# Mutational analysis of a nanobody against an Hsp20 family protein

The target is an Hsp20/alpha crystallin family protein from Haloarculaceae.

Target sequence: MTTHHPQHEVELYREDDTYVVVAELPEAEREAIDVDWTEGHLNIAAEVNTDDRRRVVTRRLSFPKEIDPDGITATYEDDVLEVTLPIIGEGRPQALRIDVE

Starting nanobody sequence: QVQLVESGGGSVQAGGSLRLSCAASGNKKSRRLMGWFRQAPGKEREGVAALFSLGGSTYYADSVKGRFTVSLDNAKNTVYLQMNSLKPEDTALYYCAAARYPLGRDLSDPDNYKYWGQGTQVTVSA

Folding the sequences together gives this model.
């Protein structure tokens, strides 16, 4: 029986009035996963162990709608980190905007 | 937990259409990935279609692309499989299945789904 652990990305979704960030962090230690909200950005840092390699995963995310920082929640289960970010409304984006030409 | 109840199976002539329904209950976070599988006598269970409710992305087996459509009615907590241009080869017991996330997993592999319905029979006559 062969076990496969594919390479993973962080995915951003919107569900109603929330953003949902989903990251697969295989064999991470929950206590070694750092999630914080700083200067309008969600920061994720974790050490994961895959194929006997220690890897560092870091992501810094901004969102087009205004987020309620007091309502942000994070859970880690089954090698998956889920961060839920409530949208306050149609407020200004807190990210630096780059025009697409 | 999650309960899944399929309906809409039956008999139809080749070229016909059927719409399967999967009524879902229980924790929505545990069933964001919903899949349809089928098993014909003497064959292994195979993935048919799947839908991930965050963002609405879909998967279809090559054998059903262009003929089958998976969709979600959030108000009714029901996932549908619209099956058009049915062939005798589509005859099988069809199952609804659920999991939390797709994240790089083979959506056609039944081992990646945690919750299962009891199945509904589809029979397509020549």
């Amino acid at each position: 029986m062969t076990t496969h652990h594919p390479q993973h990305e962080v995915e951003l979704y919107r569900e109603d009035d929330t953003y949902v960030v989903v990251a697969e962090l295989p064999e991470a230690e929950r206590e070694a996963i750092d999630v914080d909200w700083t200067e309008g950005h969600l920061n994720i840092a974790a050490e994961v162990n895959t194929d006997d390699r220690r890897r560092v995963v870091t992501r810094r995310l901004s969102f087009p709608k205004e987020i309620d920082p007091d309502g942000i929640t994070a859970t880690y289960e089954d090698d998956v980190l889920e961060v839920t970010l409530p949208i306050i409304g149609e407020g200004r984006p807190q990210a630096l905007r780059i025009d697409v030409e | 937990q999650v309960q899944l109840v399929e309906s809409g199976g039956g008999s139809v002539q080749a070229g016909g259409s059927l719409r399967l329904s999967c009524a879902a209950s229980g924790n929505k976070k545990s069933r964001r990935l919903m899949g349809w599988f089928r098993q014909a006598p003497g064959k292994e269970r195979e993935g048919v279609a799947a839908l991930f409710s965050l963002g609405g992305s879909t998967y279809y087996a090559d054998s059903v692309k262009g003929r089958f459509t998976v969709s979600l009615d959030n108000a009714k907590n029901t996932v549908y499989l619209q099956m058009n241009s049915l062939k005798p080869e589509d005859t099988a017991l069809y199952y609804c299945a659920a999991a939390r996330y797709p994240l790089g997993r083979d959506l056609s592999d039944p081992d990646n789904y945690k919750y299962w319905g009891q199945g509904t029979q589809v029979t397509v006559s020549a």

All structures and outcomes described here are computed predictions, and none has been tested by experiment.

## 1. G55L

The first mutation places leucine at the binder's Gly55, a CDR2 residue that only grazes the target's Tyr13. The predicted outcome for engagement of the target is a loss, so the starting sequence remains the working design. The variant has no reliably placed binding mode, leaving crowding near Tyr13 as only a possible explanation.

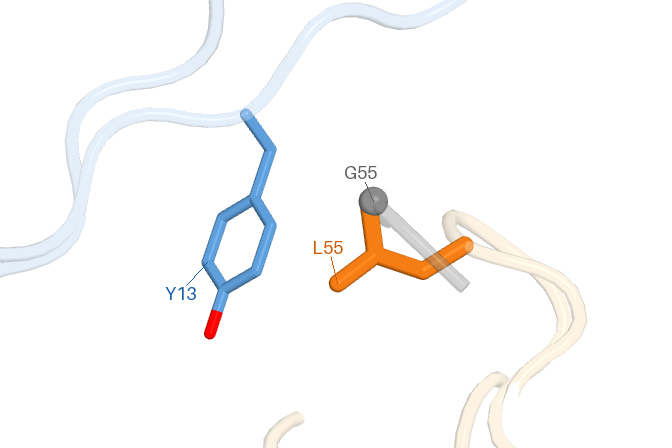
G55L beside the target's Tyr13, with the old residue in gray, the new one in orange and target residues in blue. Only one of the repeated predictions is pictured each time, with dashes for its possible hydrogen bonds; some don't hold up in repeat predictions, and the text doesn't count them.

## 2. L54M

L54M replaces the CDR2 leucine that rests against the target's Tyr13, Glu15 and Val20. Predicted binding holds, and the mutation is not adopted. Methionine covers the same residues, suggesting that either hydrophobic side chain suits this patch. Elsewhere, the binder's Tyr101 trades the target's Val80 for Tyr13, while its Lys29 and Arg100 lose their respective bonds to the target's Glu82 and Glu77 backbone.

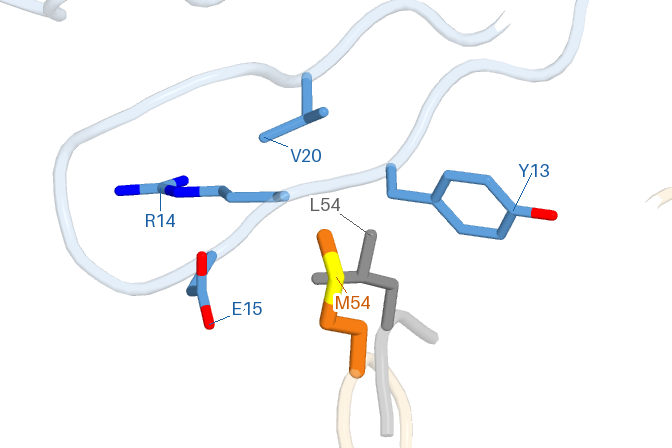
L54M with the target's Tyr13, Glu15 and Val20.

## 3. G104S

G104S adds a small polar side chain to Gly104 of CDR3, which lightly brushes the target's Pro6. The variant is expected to bind about as tightly as the working design, which stays unchanged. Ser104 finds no lasting partner, and the binder's Leu103 loses its packing against the target's Glu24 and Val80 at little apparent cost.

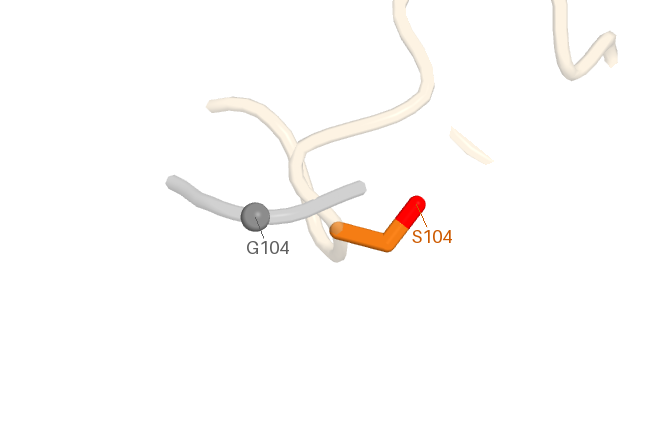
G104S, with the earlier binder overlaid on the new pose and no target residue near enough to draw.

## 4. K29E and Y101H

K29E reverses the charge of Lys29 in CDR1, which forms a salt bridge with the target's Glu82. Y101H replaces a CDR3 tyrosine that hydrogen-bonds to the same glutamate and lies against the target's Val22 and Val80. If both are applied, binding is predicted to go up, and the pair enters the working design.

The binder shifts, with Glu29 against Glu82 and His101 still on the valines. Its Arg100 gives up a salt bridge to Glu82, but gains packing on the target's Glu77 and hydrogen bonds to the backbone of Thr75 and Val80. The new seating may explain the gain, though neither mutation can be credited alone.

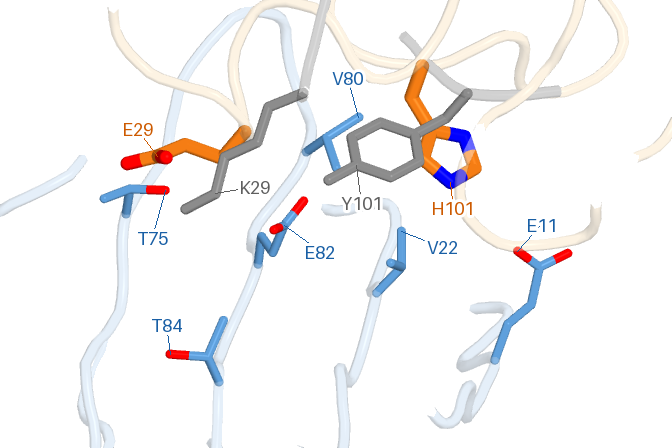
K29E and Y101H with the target's Glu11, Val22, Thr75, Val80 and Glu82.

## 5. F52V

F52V removes a CDR2 aromatic ring that sits against the target's Tyr13. Under this mutation, modelled binding is far better, and Val52 is carried forward.

Valine itself makes no persistent contact. However, the binder's His101 now hydrogen-bonds to Tyr13, and its Arg100 gains a salt bridge to the target's Glu77 and packing on Val80. Removing the bulky ring plausibly lets CDR3 settle more favorably, so a residue that touches the target is not necessarily helping.

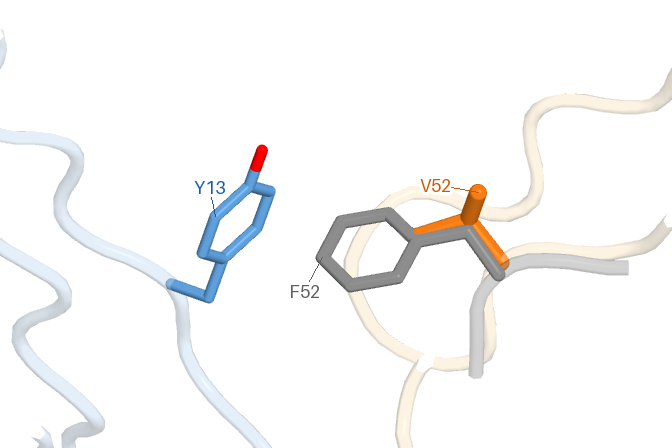
F52V beside the target's Tyr13.

## 6. L54D and G55Y

L54D puts an acid in place of the leucine covering the target's Tyr13, Glu15 and Val20, while G55Y enlarges the glycine at the edge of Tyr13. Predicted binding is sharply down against the working design, and both are discarded. No dependable pose emerges. Aspartate might be repelled by Glu15 and tyrosine might not fit, but these effects cannot be separated.

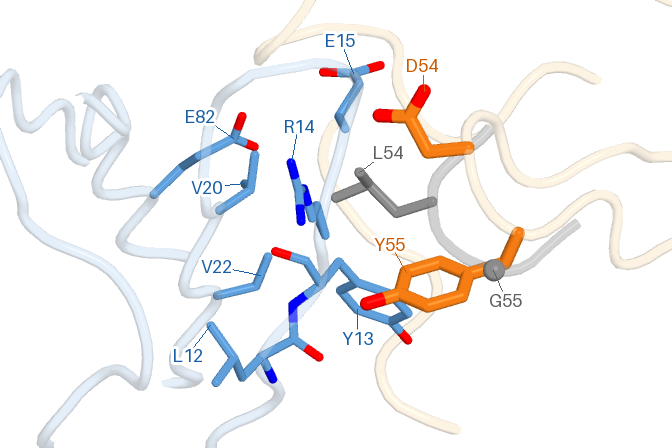
L54D and G55Y overlaid on the earlier design's pose, near the target's Tyr13, Glu15 and Val20.

## 7. G55A and R100S

G55A adds a methyl group near the target's Tyr13. R100S shortens the CDR3 arginine that hydrogen-bonds to the target's Thr75, Glu77 and Val80, largely through their backbone, lies along Glu77 and Val80, and pairs with the charge of Glu77. The computed outcome is a large loss, and neither mutation is kept.

Ala55 does pack against Tyr13, but Ser100 scarcely reaches the target. The binder's Leu103 and Lys114 also lose contact with the target's Ala23 and Asp78, respectively. The contacts point toward position 100, although this step does not isolate it.

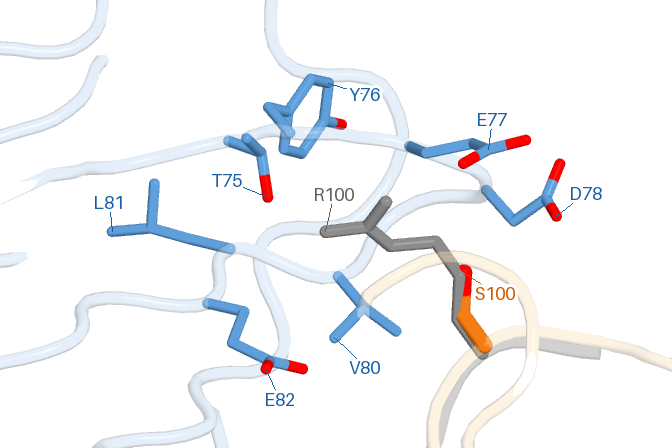
R100S with the target's Thr75, Glu77, Asp78 and Val80.

## 8. R100A

R100A changes only that arginine, which spans the target's Thr75, Glu77 and Val80. Predicted binding worsens, and the working design stands. Like serine, alanine merely skims Glu77, Asp78 and Val80, and the binder's Leu103 again leaves the target's Ala23. So small a side chain probably cannot cover this stretch of the target.

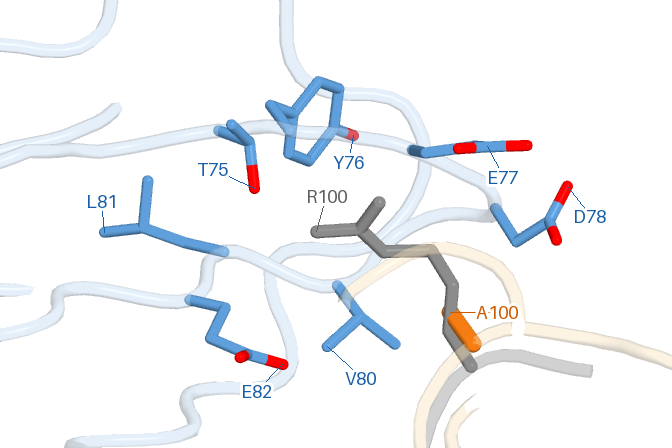
R100A with the target's Thr75, Glu77, Asp78 and Val80.

## 9. E29Y and R100M

E29Y replaces the CDR1 glutamate now resting on the target's Thr75 and Glu82, and R100M replaces the arginine bound along Thr75, Glu77 and Val80. The variant is expected to bind much less tightly than the working design and is set aside. It cannot be placed with confidence, so contacts do not show whether the bulky tyrosine, the flexible methionine or both are responsible.

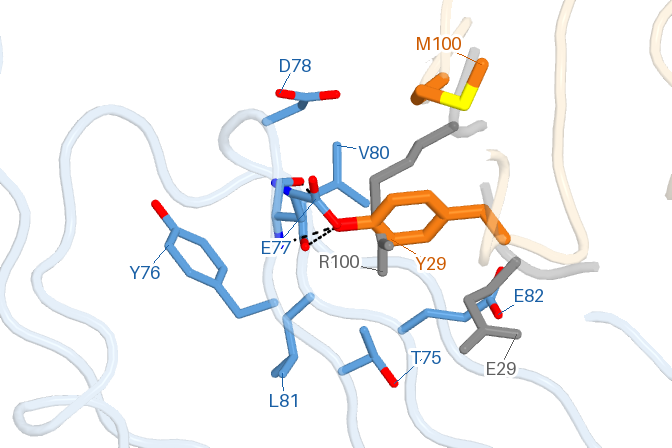
E29Y and R100M with the target's Thr75, Glu77, Val80 and Glu82.

## 10. H101L

H101L replaces the CDR3 histidine that hydrogen-bonds to the target's Glu11 and Tyr13 and packs against Tyr13 and Val22. If it is applied, binding is predicted to fall steeply, so histidine stays.

Leucine preserves the packing but cannot form the hydrogen bonds. The binder also loses the links from Arg100 to the target's Thr75 backbone, from Leu103 to Val80 and from Tyr115 to Glu77. Histidine's polar ring may therefore help position the whole loop.

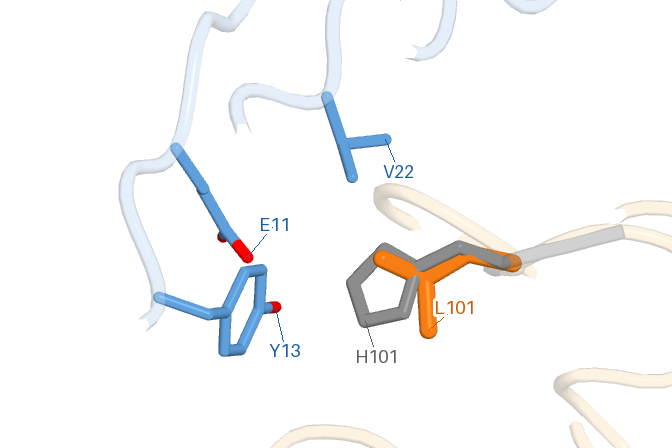
H101L with the target's Glu11, Tyr13 and Val22.

## 11. H101G

H101G removes the side chain that engages the target's Glu11, Tyr13 and Val22. Under this mutation, modelled binding is far worse, and it is rejected. Gly101 only grazes the target's Val80, and the binder shifts: Arg100 and Tyr115 lose bonds to the target's Glu77, and Leu103 leaves Glu11. Lost contacts and a more flexible loop probably both contribute.

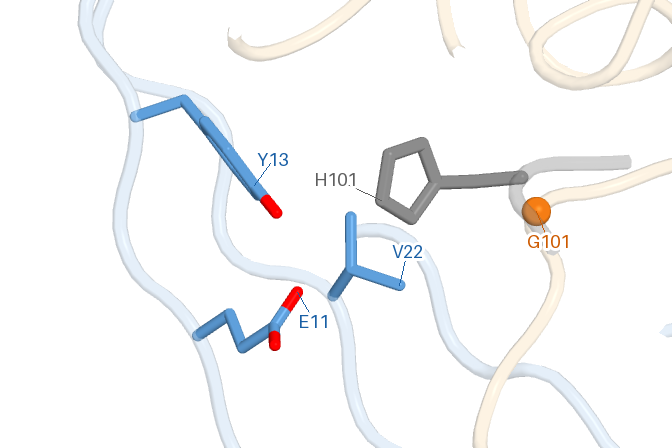
H101G with the target's Glu11, Tyr13 and Val22.

## 12. R32L

R32L replaces the CDR1 arginine that forms salt bridges with the target's Glu15 and Glu82. Predicted binding is far down against the working design, which keeps Arg32. No reliable pose is found. A shorter, uncharged side chain presumably cannot bridge these acidic residues or offset their charge.

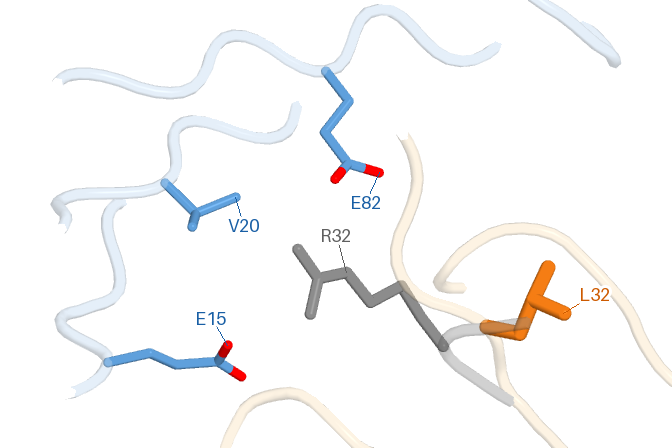
R32L with the target's Glu15, Val20 and Glu82.

## 13. R32Y and L54K

R32Y exchanges the arginine paired with the target's Glu15 and Glu82 for tyrosine, while L54K puts a positive charge where leucine meets Tyr13, Glu15 and Val20. The computed outcome is a large loss, and neither is retained. The binding mode is uncertain, but lysine at position 54 apparently cannot stand in for Arg32 and may itself disturb hydrophobic packing.

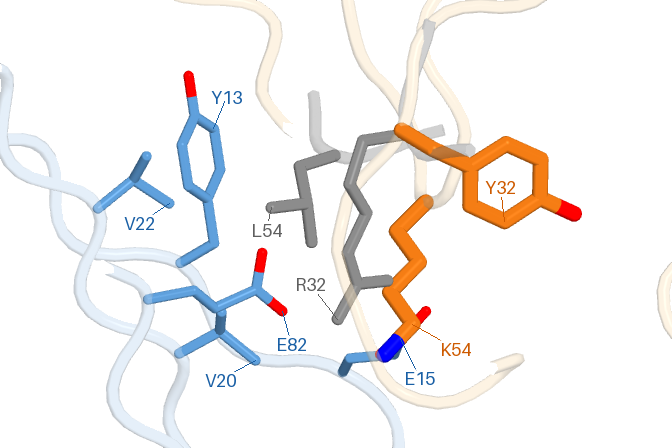
R32Y and L54K overlaid on the earlier design's pose, near the target's Tyr13, Glu15, Val20 and Glu82.

## 14. L54V and G55Y

L54V shortens the leucine lying on the target's Tyr13, Glu15 and Val20, and G55Y adds a ring to the glycine bordering Tyr13. Predicted binding worsens greatly, and the working design is unchanged. The variant has no dependable pose, like every variant with a large residue at position 55. That pattern suggests crowding, although valine's shorter reach may also matter.

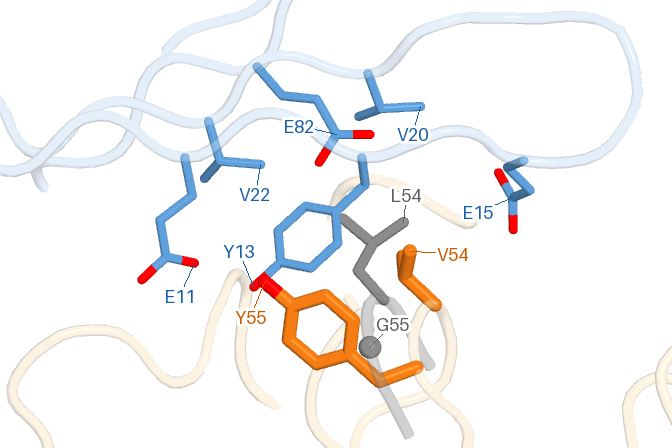
L54V and G55Y overlaid on the earlier design's pose, near the target's Tyr13, Glu15 and Val20.

## 15. S30Y and Y115F

S30Y enlarges a CDR1 serine in slight contact with the target's Glu77, and Y115F removes the hydroxyl from a CDR3 tyrosine that hydrogen-bonds to the same residue. The variant is expected to bind less tightly than the working design and is not kept.

Tyr30 adds no substantial contact, and Phe115 disengages. The binder shifts, with Arg100 losing its hold on the target's Val80 and His101 its hydrogen bond to Tyr13. The missing hydroxyl is a plausible cause, but the added bulk at position 30 cannot be excluded.

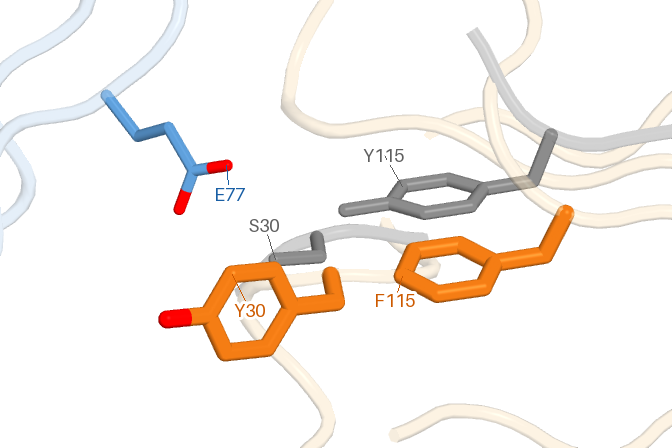
S30Y and Y115F around the target's Glu77.

## 16. R100V

R100V substitutes a compact, branched side chain for the arginine that bonds to the target's Thr75, Glu77 and Val80. If it is applied, binding is predicted to go up, and Val100 joins the working design.

Valine packs against Glu77 and Val80 without any of arginine's polar bonds. The binder's Leu103 and Lys114 lose packing on the target's Ala23 and Asp78, so contacts alone do not explain the gain. Comparison with alanine and serine suggests that covering this surface matters more than charge, and valine may do so with less flexibility to lose than arginine or methionine.

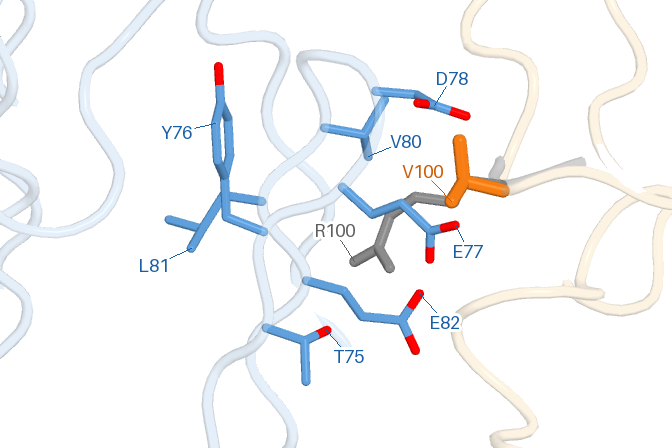
R100V with the target's Thr75, Glu77, Asp78 and Val80.

## 17. H101V

H101V introduces valine at the next position, where histidine engages the target's Glu11, Tyr13 and Val22. Under this mutation, modelled binding is far worse, and His101 is retained. Val101 touches only Val22. As with leucine, hydrophobic contact seems unable to replace the hydrogen bonds to Glu11 and Tyr13.

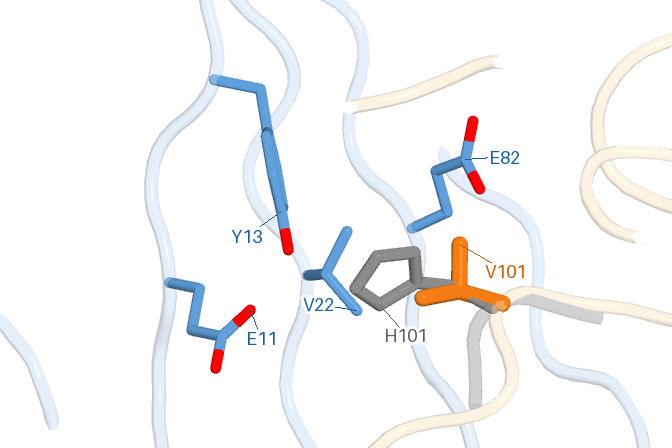
H101V with the target's Glu11, Tyr13, Val22 and Glu82.

## The final design and the target's preferences

The best design is that of step 16, which carries K29E, F52V, R100V and Y101H. It is predicted to bind far better than the starting nanobody, and its interface is modelled with confidence.

Final sequence: QVQLVESGGGSVQAGGSLRLSCAASGNKESRRLMGWFRQAPGKEREGVAALVSLGGSTYYADSVKGRFTVSLDNAKNTVYLQMNSLKPEDTALYYCAAAVHPLGRDLSDPDNYKYWGQGTQVTVSA

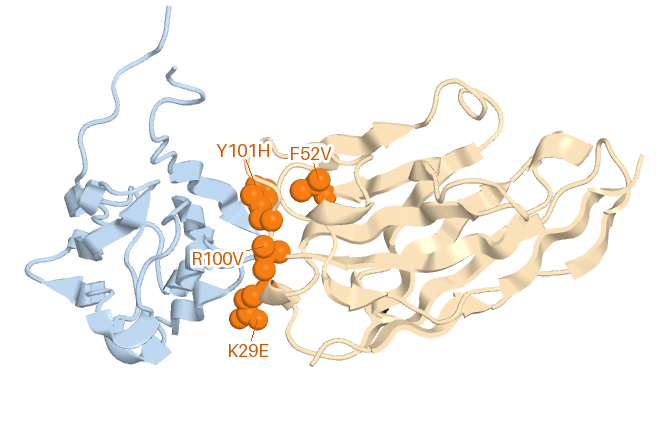
The final complex, with the target in pale blue, the binder in pale orange and the side chains that differ from the start as orange spheres.

The target presents a strand surface on which acidic residues flank Tyr13, Val20, Val22 and Val80. For its polar groups, the predictions favor a binder with arginine at position 32 to bridge Glu15 and Glu82, and histidine at 101 to hydrogen-bond with Glu11 and Tyr13 while resting on Val22. The binder's Ser30, Lys114 and Tyr115 supply polar partners for the target's Glu77, with Lys114 also reaching Asp78.

For packing, the predictions favor leucine or methionine at 54 over the target's Tyr13 and Val20, and compact, branched valine at 100 over Glu77 and Val80. The binder's Leu103, never varied, covers the target's Val22 and Val80. Valine is preferred to phenylalanine at 52, whereas Glu29 is supported only together with His101.

The predictions disfavor removing the charge at 32, placing glycine or an aliphatic residue at 101, and shrinking position 100 to a very small side chain. They also argue against bulk at 55 and, on the weaker evidence of paired mutations, against a charge at 54 or loss of the hydroxyl at 115.